Engineer: The target is the tRNA threonylcarbamoyladenosine biosynthesis protein TsaE from Fibrobacter sp., possibly just one domain of it.

Target sequence: MQLYTSSVAQTRQAGARLAKTAKAGDVYILDGDLGTGKTEFVRGFTDSLGGNATVRSPSFSILNIYQTGCIDVYHFDFYRLSDISELEELGFDDYIYGNGVCLIEWGSLFRDYLPPEARTIRFSDRGECQRVLDADFDF

Starting 81-residue minibinder: SRILFILHKMARKAGKENRKILFKIIMKLGKVKMAGPKKYPEELVEESIKQLRKVGKSAKENGEPVDPEDVEAVIDLLKNQ

Backbone model:
């Protein structure tokens, strides 16, 4: 499905919409260039579950964990990942097979290491402050 | 791939020790698949089968809900690549 967003608030609202149907163990891949709204989507998602953490892209730490009081959010960014062994050091299997929800910016870079049921949302810039979210599933 | 699909299914059901073994297999096989054409080296196949048999035995002994048919399916797929 495709969603069009024309503001930060609408992109956060799309994240909140997904959060209402998300289940423990879900893995979501968020692909798209810098500035297309991936992190704002994660913020809306996390806020909808009751989290009050400051959400920012974990481009250097690879992983941020947001406790929500409901389903915890495991926020990954694979953009700077140079070798898959870095995920082993983090205990990545504890997260993708755990009871939280994984939101993985640039997850397609390492698609074969992710569960095949992982779902993808592609973010693109349409211009005029508009973004397109192209999901391989409906939410 | 069918092999990676079943391995992930097993890893979701395994206890922590067996899950880490299964995930290491996933990482090694995924690395070969990302590098290009799909044939796994025989040495990697042999080691993966050895570890899968250990996982199947350990899961049964520990009462972990890993399906023995999934273990045999992955072994067969690896042998018949």
């Amino acid at each position: 499905m495709q969603l069009y967003t024309s503001s930060v608030a609408q992109t956060r609202q799309a994240g909140a919409r997904l959060a209402k149907t998300a289940k423990a163990g879900d893995v979501y891949i968020l692909d798209g260039d810098l500035g297309t709204g991936k992190t704002e989507f994660v913020r809306g998602f996390t806020d909808s579950l009751g989290g009050n953490a400051t959400v920012r892209s974990p481009s250097f730490s690879i992983l941020n964990i947001y406790q929500t009081g409901c389903i915890d959010v495991y926020h990954f960014d694979f953009y700077r990942l140079s070798d898959i062994s870095e995920l082993e050091e983090l205990g990545f299997d504890d997260y993708i097979y755990g009871n939280g929800v994984c939101l993985i910016e640039w997850g397609s870079l390492f698609r074969d290491y992710l569960p095949p049921e992982a779902r993808t949302i592609r973010f693109s810039d349409r211009g005029e402050c508009q973004r397109v979210l192209d999901a391989d599933f409906d939410f | 791939s069918r092999i990676l699909f079943i391995l992930h299914k097993m890893a979701r059901k395994a206890g922590k020790e067996n899950r880490k073994i299964l995930f290491k297999i996933i990482m090694k096989l995924g690395k070969v698949k990302m590098a290009g054409p799909k044939k796994y080296p025989e040495e990697l196949v042999e080691e993966s089968i050895k570890q899968l048999r250990k996982v199947g035995k350990s899961a049964k002994e520990n009462g972990e809900p890993v399906d023995p048919e999934d273990v045999e399916a992955v072994i067969d797929l690896l042998k018949n690549q």

Where is the site?

Analyst: It spans the target's helical residues from Ile84 to Tyr97, plus Asp112, Tyr113 and the loop running on to Glu117. Acidic side chains mingle with hydrophobic ones, facing the binder's first two helices. All structures and outcomes here are computed, not measured.

Engineer: In which direction does Lys20His, in the binder's second helix, push predicted binding?

Analyst: Nowhere much; the starting design remains the incumbent. Lysine forms salt bridges with target Asp93 and Asp94, while histidine only grazes Asp93. Those bridges appear dispensable.

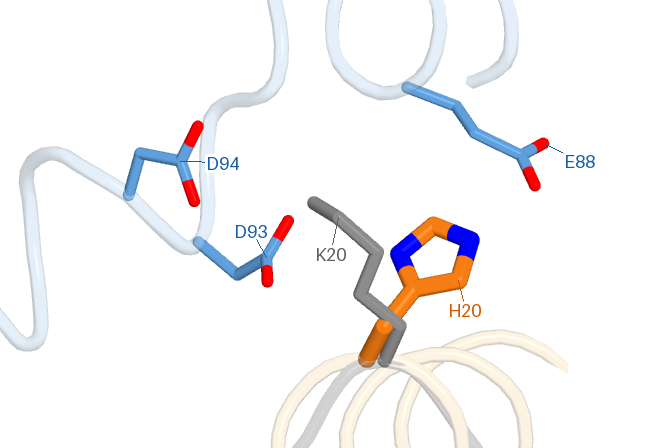
Lys20His near target Glu88, Asp93 and Asp94, with the old side chain gray, the new one orange and target residues blue. Dashes in these pictures mark polar contacts in a single prediction; the text goes by what most predictions agree on, which may be fewer bonds.

Engineer: Does Lys31Arg, further along that helix, tighten or loosen the modelled complex?

Analyst: Neither, so lysine stays. Both residues hydrogen-bond to target Tyr113 through their backbone. Arginine adds a salt bridge to target Asp83, without evident benefit.

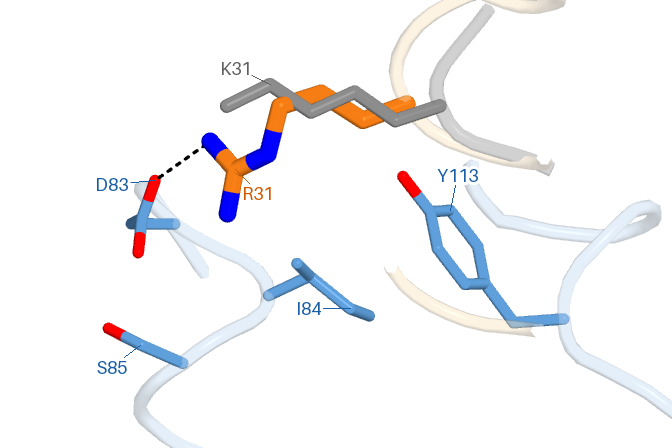
Lys31Arg with target Asp83, Ile84, Ser85 and Tyr113.

Engineer: Is binding lost with Arg12Val in the first helix?

Analyst: Yes, predicted binding declines sharply, and no reliable pose emerges. Arginine lies against target Tyr97 and pairs with Glu117. Valine has neither the reach nor the charge, which may explain it.

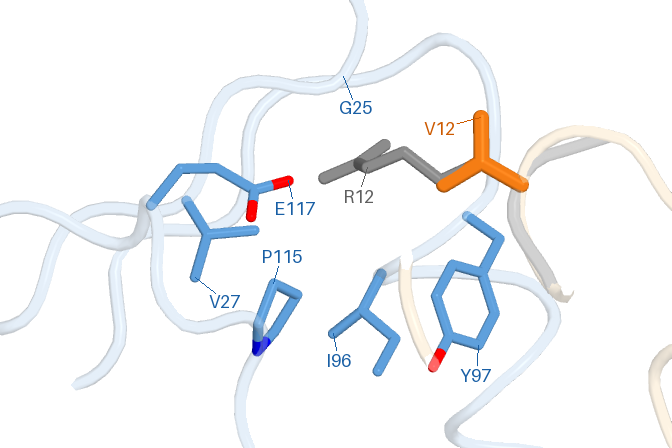
Arg12Val overlaid on the earlier pose, near target Tyr97 and Glu117.

Engineer: Would Phe23Tyr, in the second helix, be considered affinity-maturing?

Analyst: No, it severely erodes this design's predicted affinity. Phenylalanine rests on target Phe92, Asp93 and Ile96. Tyrosine adds only a hydroxyl, but with no trustworthy pose, contacts can't explain the drop.

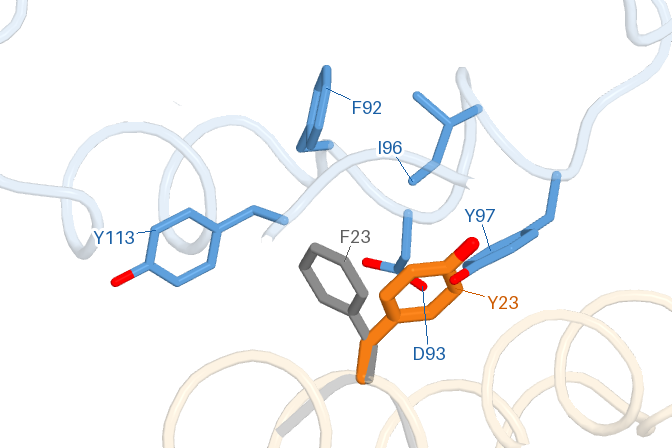
Phe23Tyr overlaid on the earlier pose, near target Phe92, Asp93 and Ile96.

Engineer: Say we engineer Phe23Leu into the binder. Gain, loss, or no real change?

Analyst: A predicted loss. Leucine still touches target Phe92 and Asp93 but misses Ile96, suggesting it underfills the space. Binder Lys16 gains a salt bridge to target Asp94, while binder Lys20 loses both of its own.

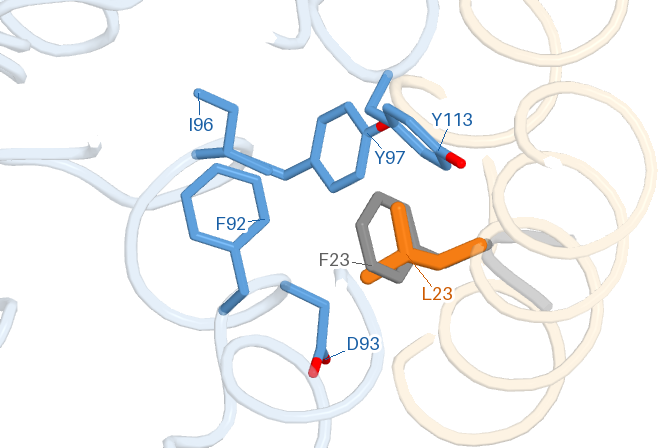
Leucine replacing Phe23, beside target Phe92, Asp93 and Ile96.

Engineer: What happens when the binder carries Arg12Ile?

Analyst: Predicted binding deteriorates greatly, leaving no dependable pose. Isoleucine is larger than valine, but it likewise cannot supply arginine's charge pairing with target Glu117.

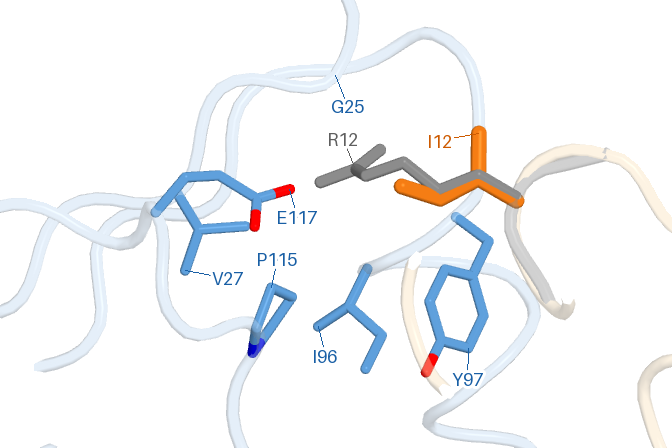
Arg12Ile laid onto the earlier pose, with target Tyr97, Pro115 and Glu117.

Engineer: Which way does Met27Phe, in the second helix, push predicted binding?

Analyst: Downward. The ring keeps methionine's contacts with target Glu88 and Tyr113 and adds Ile84. Binder His8 also gains contacts, though binder Lys33 stops packing against target Asp112. The contacts don't clearly explain the decline; perhaps the ring is too bulky.

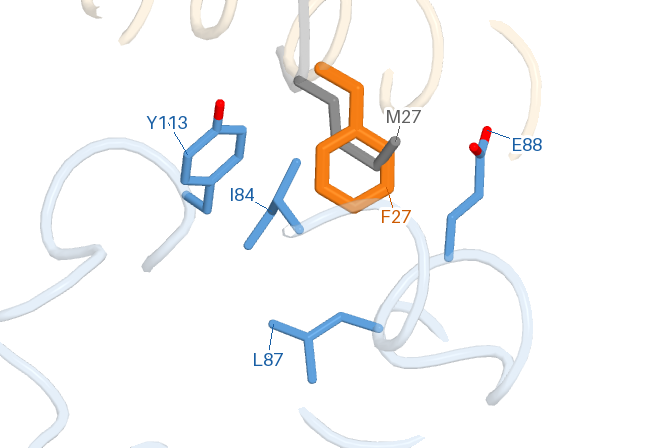
Met27Phe among target Ile84, Leu87, Glu88 and Tyr113.

Engineer: Do Lys16Ile and Lys33Trp together, both in the second helix, tighten or loosen the modelled complex?

Analyst: They loosen it, and the binder docks differently. Position 16 goes from brushing target Asp94 to no consistent contact. Position 33 gives up packing and a salt bridge with target Asp112, and tryptophan only skims Ser108 and Arg122. The lost bridge is a plausible cause, but the edits can't be separated.

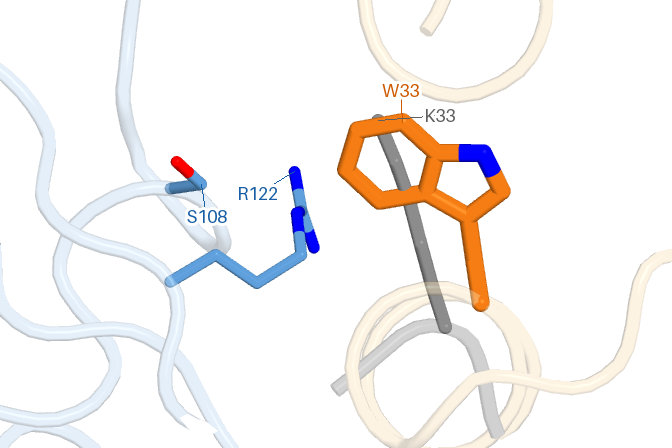
Lys33Trp near target Ser108 and Arg122, with the old binder laid onto the new pose.

Engineer: Is binding lost with Arg12Asn?

Analyst: Yes, predicted binding declines. The pose changes, and asparagine hydrogen-bonds to target Tyr113 in place of arginine's contacts with Tyr97 and Glu117. Polarity alone seems insufficient here.

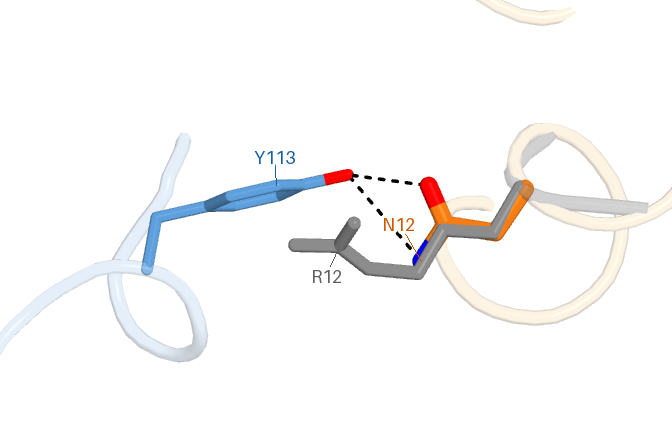
Arg12Asn and target Tyr113, with the old binder laid onto the new pose.

Engineer: Would Ile26Phe, in the second helix, count as affinity-maturing?

Analyst: No, predicted affinity erodes steeply, with no credible pose. Isoleucine only lightly touches target Tyr97, Asp112 and Tyr113, but that needn't mean there is room for a ring.

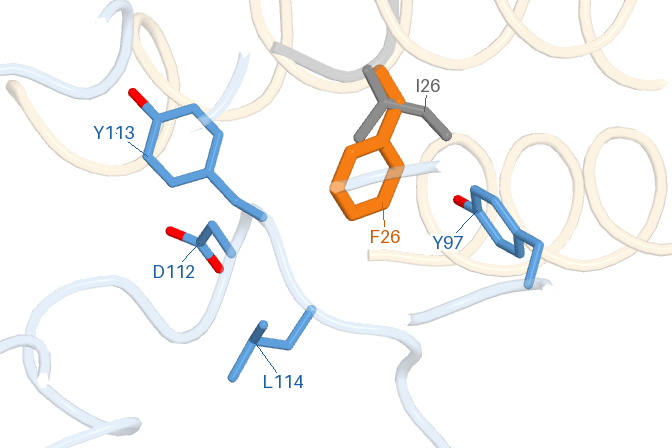
Ile26Phe overlaid on the earlier pose, near target Tyr97, Asp112 and Tyr113.

Engineer: Say we put in Ile26His. Gain, loss, or no real change?

Analyst: A predicted loss. Histidine replaces those light contacts with a hydrogen bond to the backbone of target Asp112, while binder Lys24 loses its salt bridge to target Glu88. Both rings fare worse than isoleucine, so shape may matter.

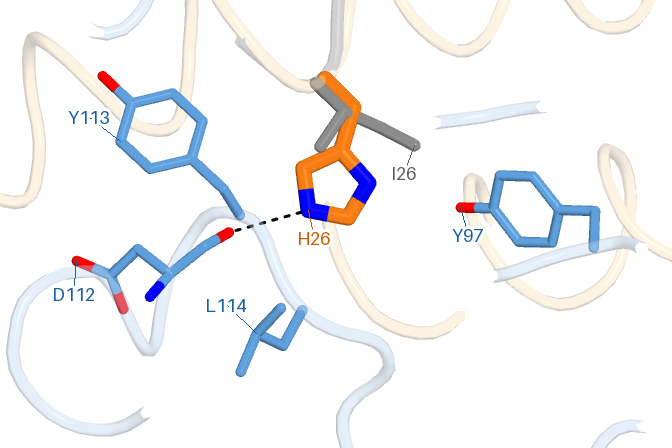
Ile26His beside target Tyr97, Asp112, Tyr113 and Leu114.

Engineer: What happens when the binder carries both Arg12Leu and Lys31Ile?

Analyst: Predicted binding deteriorates drastically, and the pose is unresolved. The incumbent contacts target Tyr97 and Glu117 from position 12, and Tyr113 from the backbone of position 31. Earlier designs make arginine's removal the likelier cause, though neither edit is isolated.

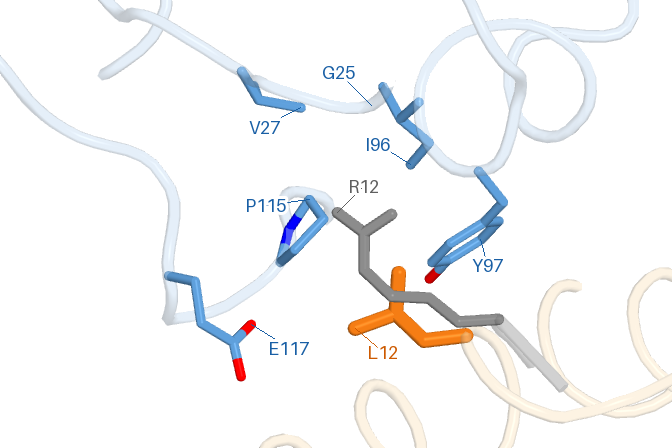
Arg12Leu with target Ile96, Tyr97, Pro115 and Glu117.

Engineer: In which direction does Met34Glu, in the second helix, push predicted binding?

Analyst: Upward, and this design becomes the incumbent. Methionine lies against target Phe110 and Tyr113. Glutamate gives up Phe110 but keeps the Tyr113 packing and adds a hydrogen bond to it, a natural pairing of carboxylate and hydroxyl. Binder His8 and Ile26 also settle against target Tyr113, and His8 bonds to the target's Asp112 backbone. A better grip around that tyrosine may explain the gain.

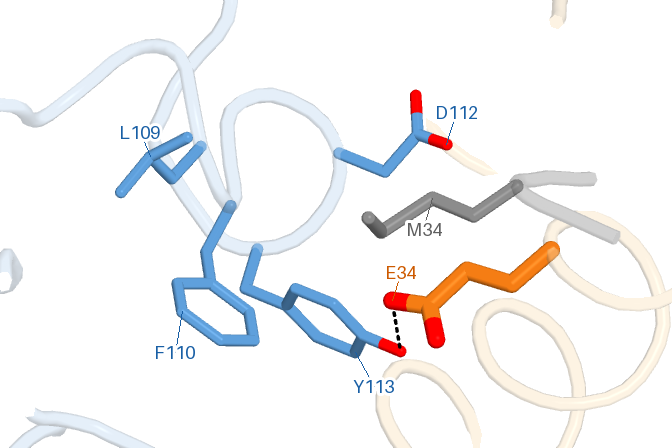
Met34Glu with target Phe110, Asp112 and Tyr113.

Engineer: Do Phe5Asn, in the first helix, and Met27Ile tighten or loosen that modelled complex?

Analyst: They tighten it, and both join Glu34 in the new incumbent. Asparagine touches target Pro116 as phenylalanine does, and isoleucine keeps the contacts that methionine now has with target Ile84, Glu88 and Tyr113. Binder Gly30 gains a backbone hydrogen bond to target Tyr113, while binder Lys24 loses its bridge to Glu88. The helix may seat better, but neither edit alone can take the credit.

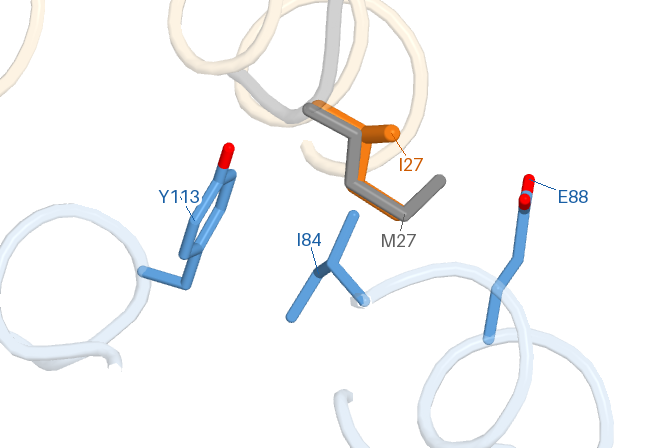
Met27Ile against target Ile84, Glu88 and Tyr113.

Engineer: Is binding lost with Lys20His on this incumbent?

Analyst: No, predicted binding is roughly preserved, and the incumbent stands. Lysine's salt bridge, here to target Asp93 alone, dwindles to a faint touch, again with little apparent cost.

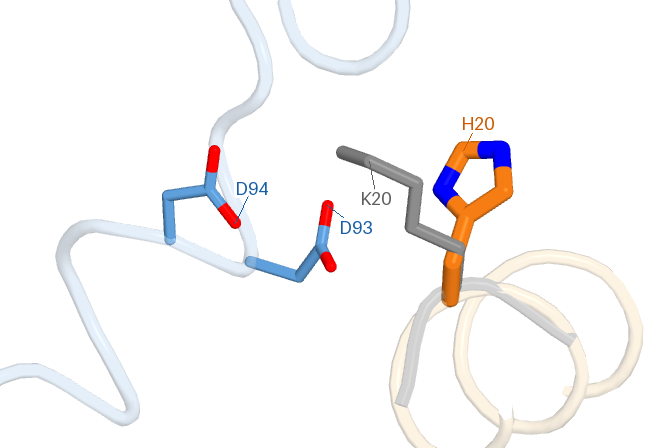
Lys20His near target Asp93 and Asp94.

Engineer: Would neighboring Arg19His be an affinity-maturing change?

Analyst: No, predicted affinity stays about flat, so arginine remains. Histidine turns the salt bridges with target Asp93 and Asp94 into hydrogen bonds and still packs against Asp93 and Tyr97. Binder His8 loses its bond to the target's Asp112 backbone. Hydrogen bonding seems enough at position 19.

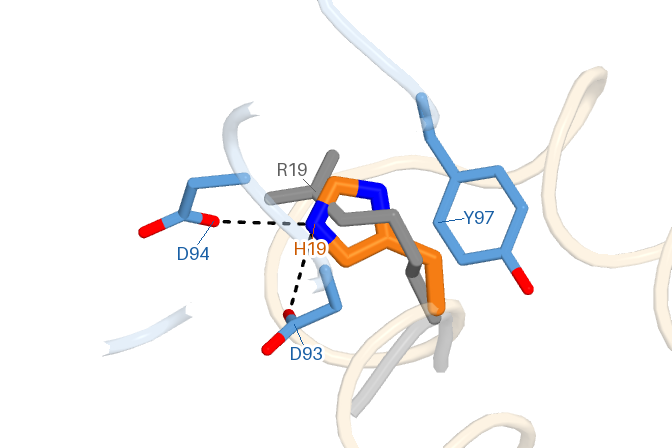
Arg19His with target Asp93, Asp94 and Tyr97.

Engineer: Say we engineer Phe23Tyr into this incumbent. Gain, loss, or no real change?

Analyst: A predicted gain, and the edit is kept. Tyrosine retains phenylalanine's current contacts with target Phe92, Asp93 and Tyr97, adds Ile96, and hydrogen-bonds to the backbone of Tyr113. Binder Lys20 takes over from Arg19 in packing against target Asp93. The same edit fares very badly in the starting design, so the intervening edits may place the hydroxyl within reach of a partner; which of them matters is unclear.

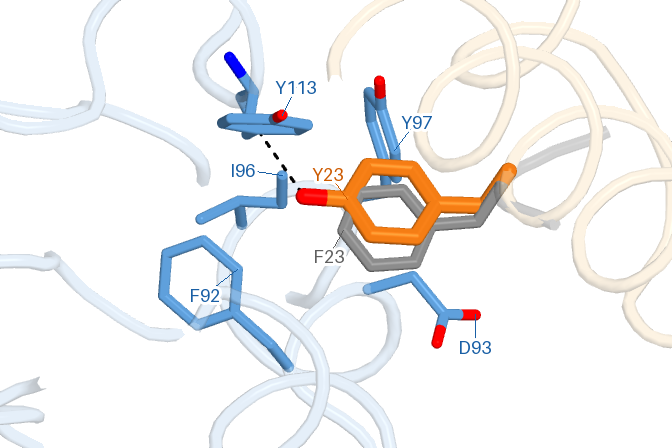
Phe23Tyr among target Phe92, Asp93, Ile96, Tyr97 and Tyr113.

Engineer: Which design is best overall?

Analyst: That one, carrying Phe5Asn, Phe23Tyr, Met27Ile and Met34Glu. It is predicted to bind far better than the start, with a confidently modelled interface.

Final sequence: SRILNILHKMARKAGKENRKILYKIIIKLGKVKEAGPKKYPEELVEESIKQLRKVGKSAKENGEPVDPEDVEAVIDLLKNQ

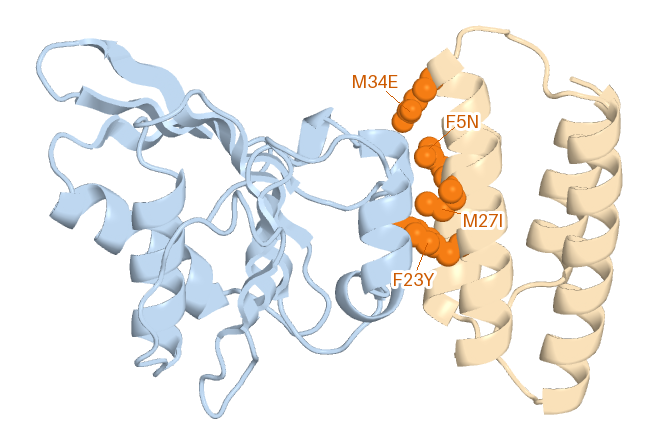
The final complex, with the target pale blue, the binder pale orange and side chains that differ from the start as orange spheres.

Engineer: So what does this target want from a binder?

Analyst: The predictions favor surrounding target Tyr113, with packing from binder His8, Ile26 and Ile27, and hydrogen bonds from Glu34 and the backbone at positions 30 and 31. His8, never varied, also bonds to target Tyr97 and the backbone of Asp112 and Leu114.

On the binder, they favor long, positive arginine at 12, reaching target Tyr97 and Glu117, and an aromatic ring at 23 against target Phe92 and Ile96, with tyrosine preferred only alongside the other retained edits. Lysine at 33 seems worth keeping for target Asp112, on weaker evidence. Positions 19 and 20 each tolerate histidine, and 31 tolerates arginine. The predictions disfavor short or hydrophobic replacements at 12, leucine at 23, and rings at 26 or 27, even when a ring adds contacts.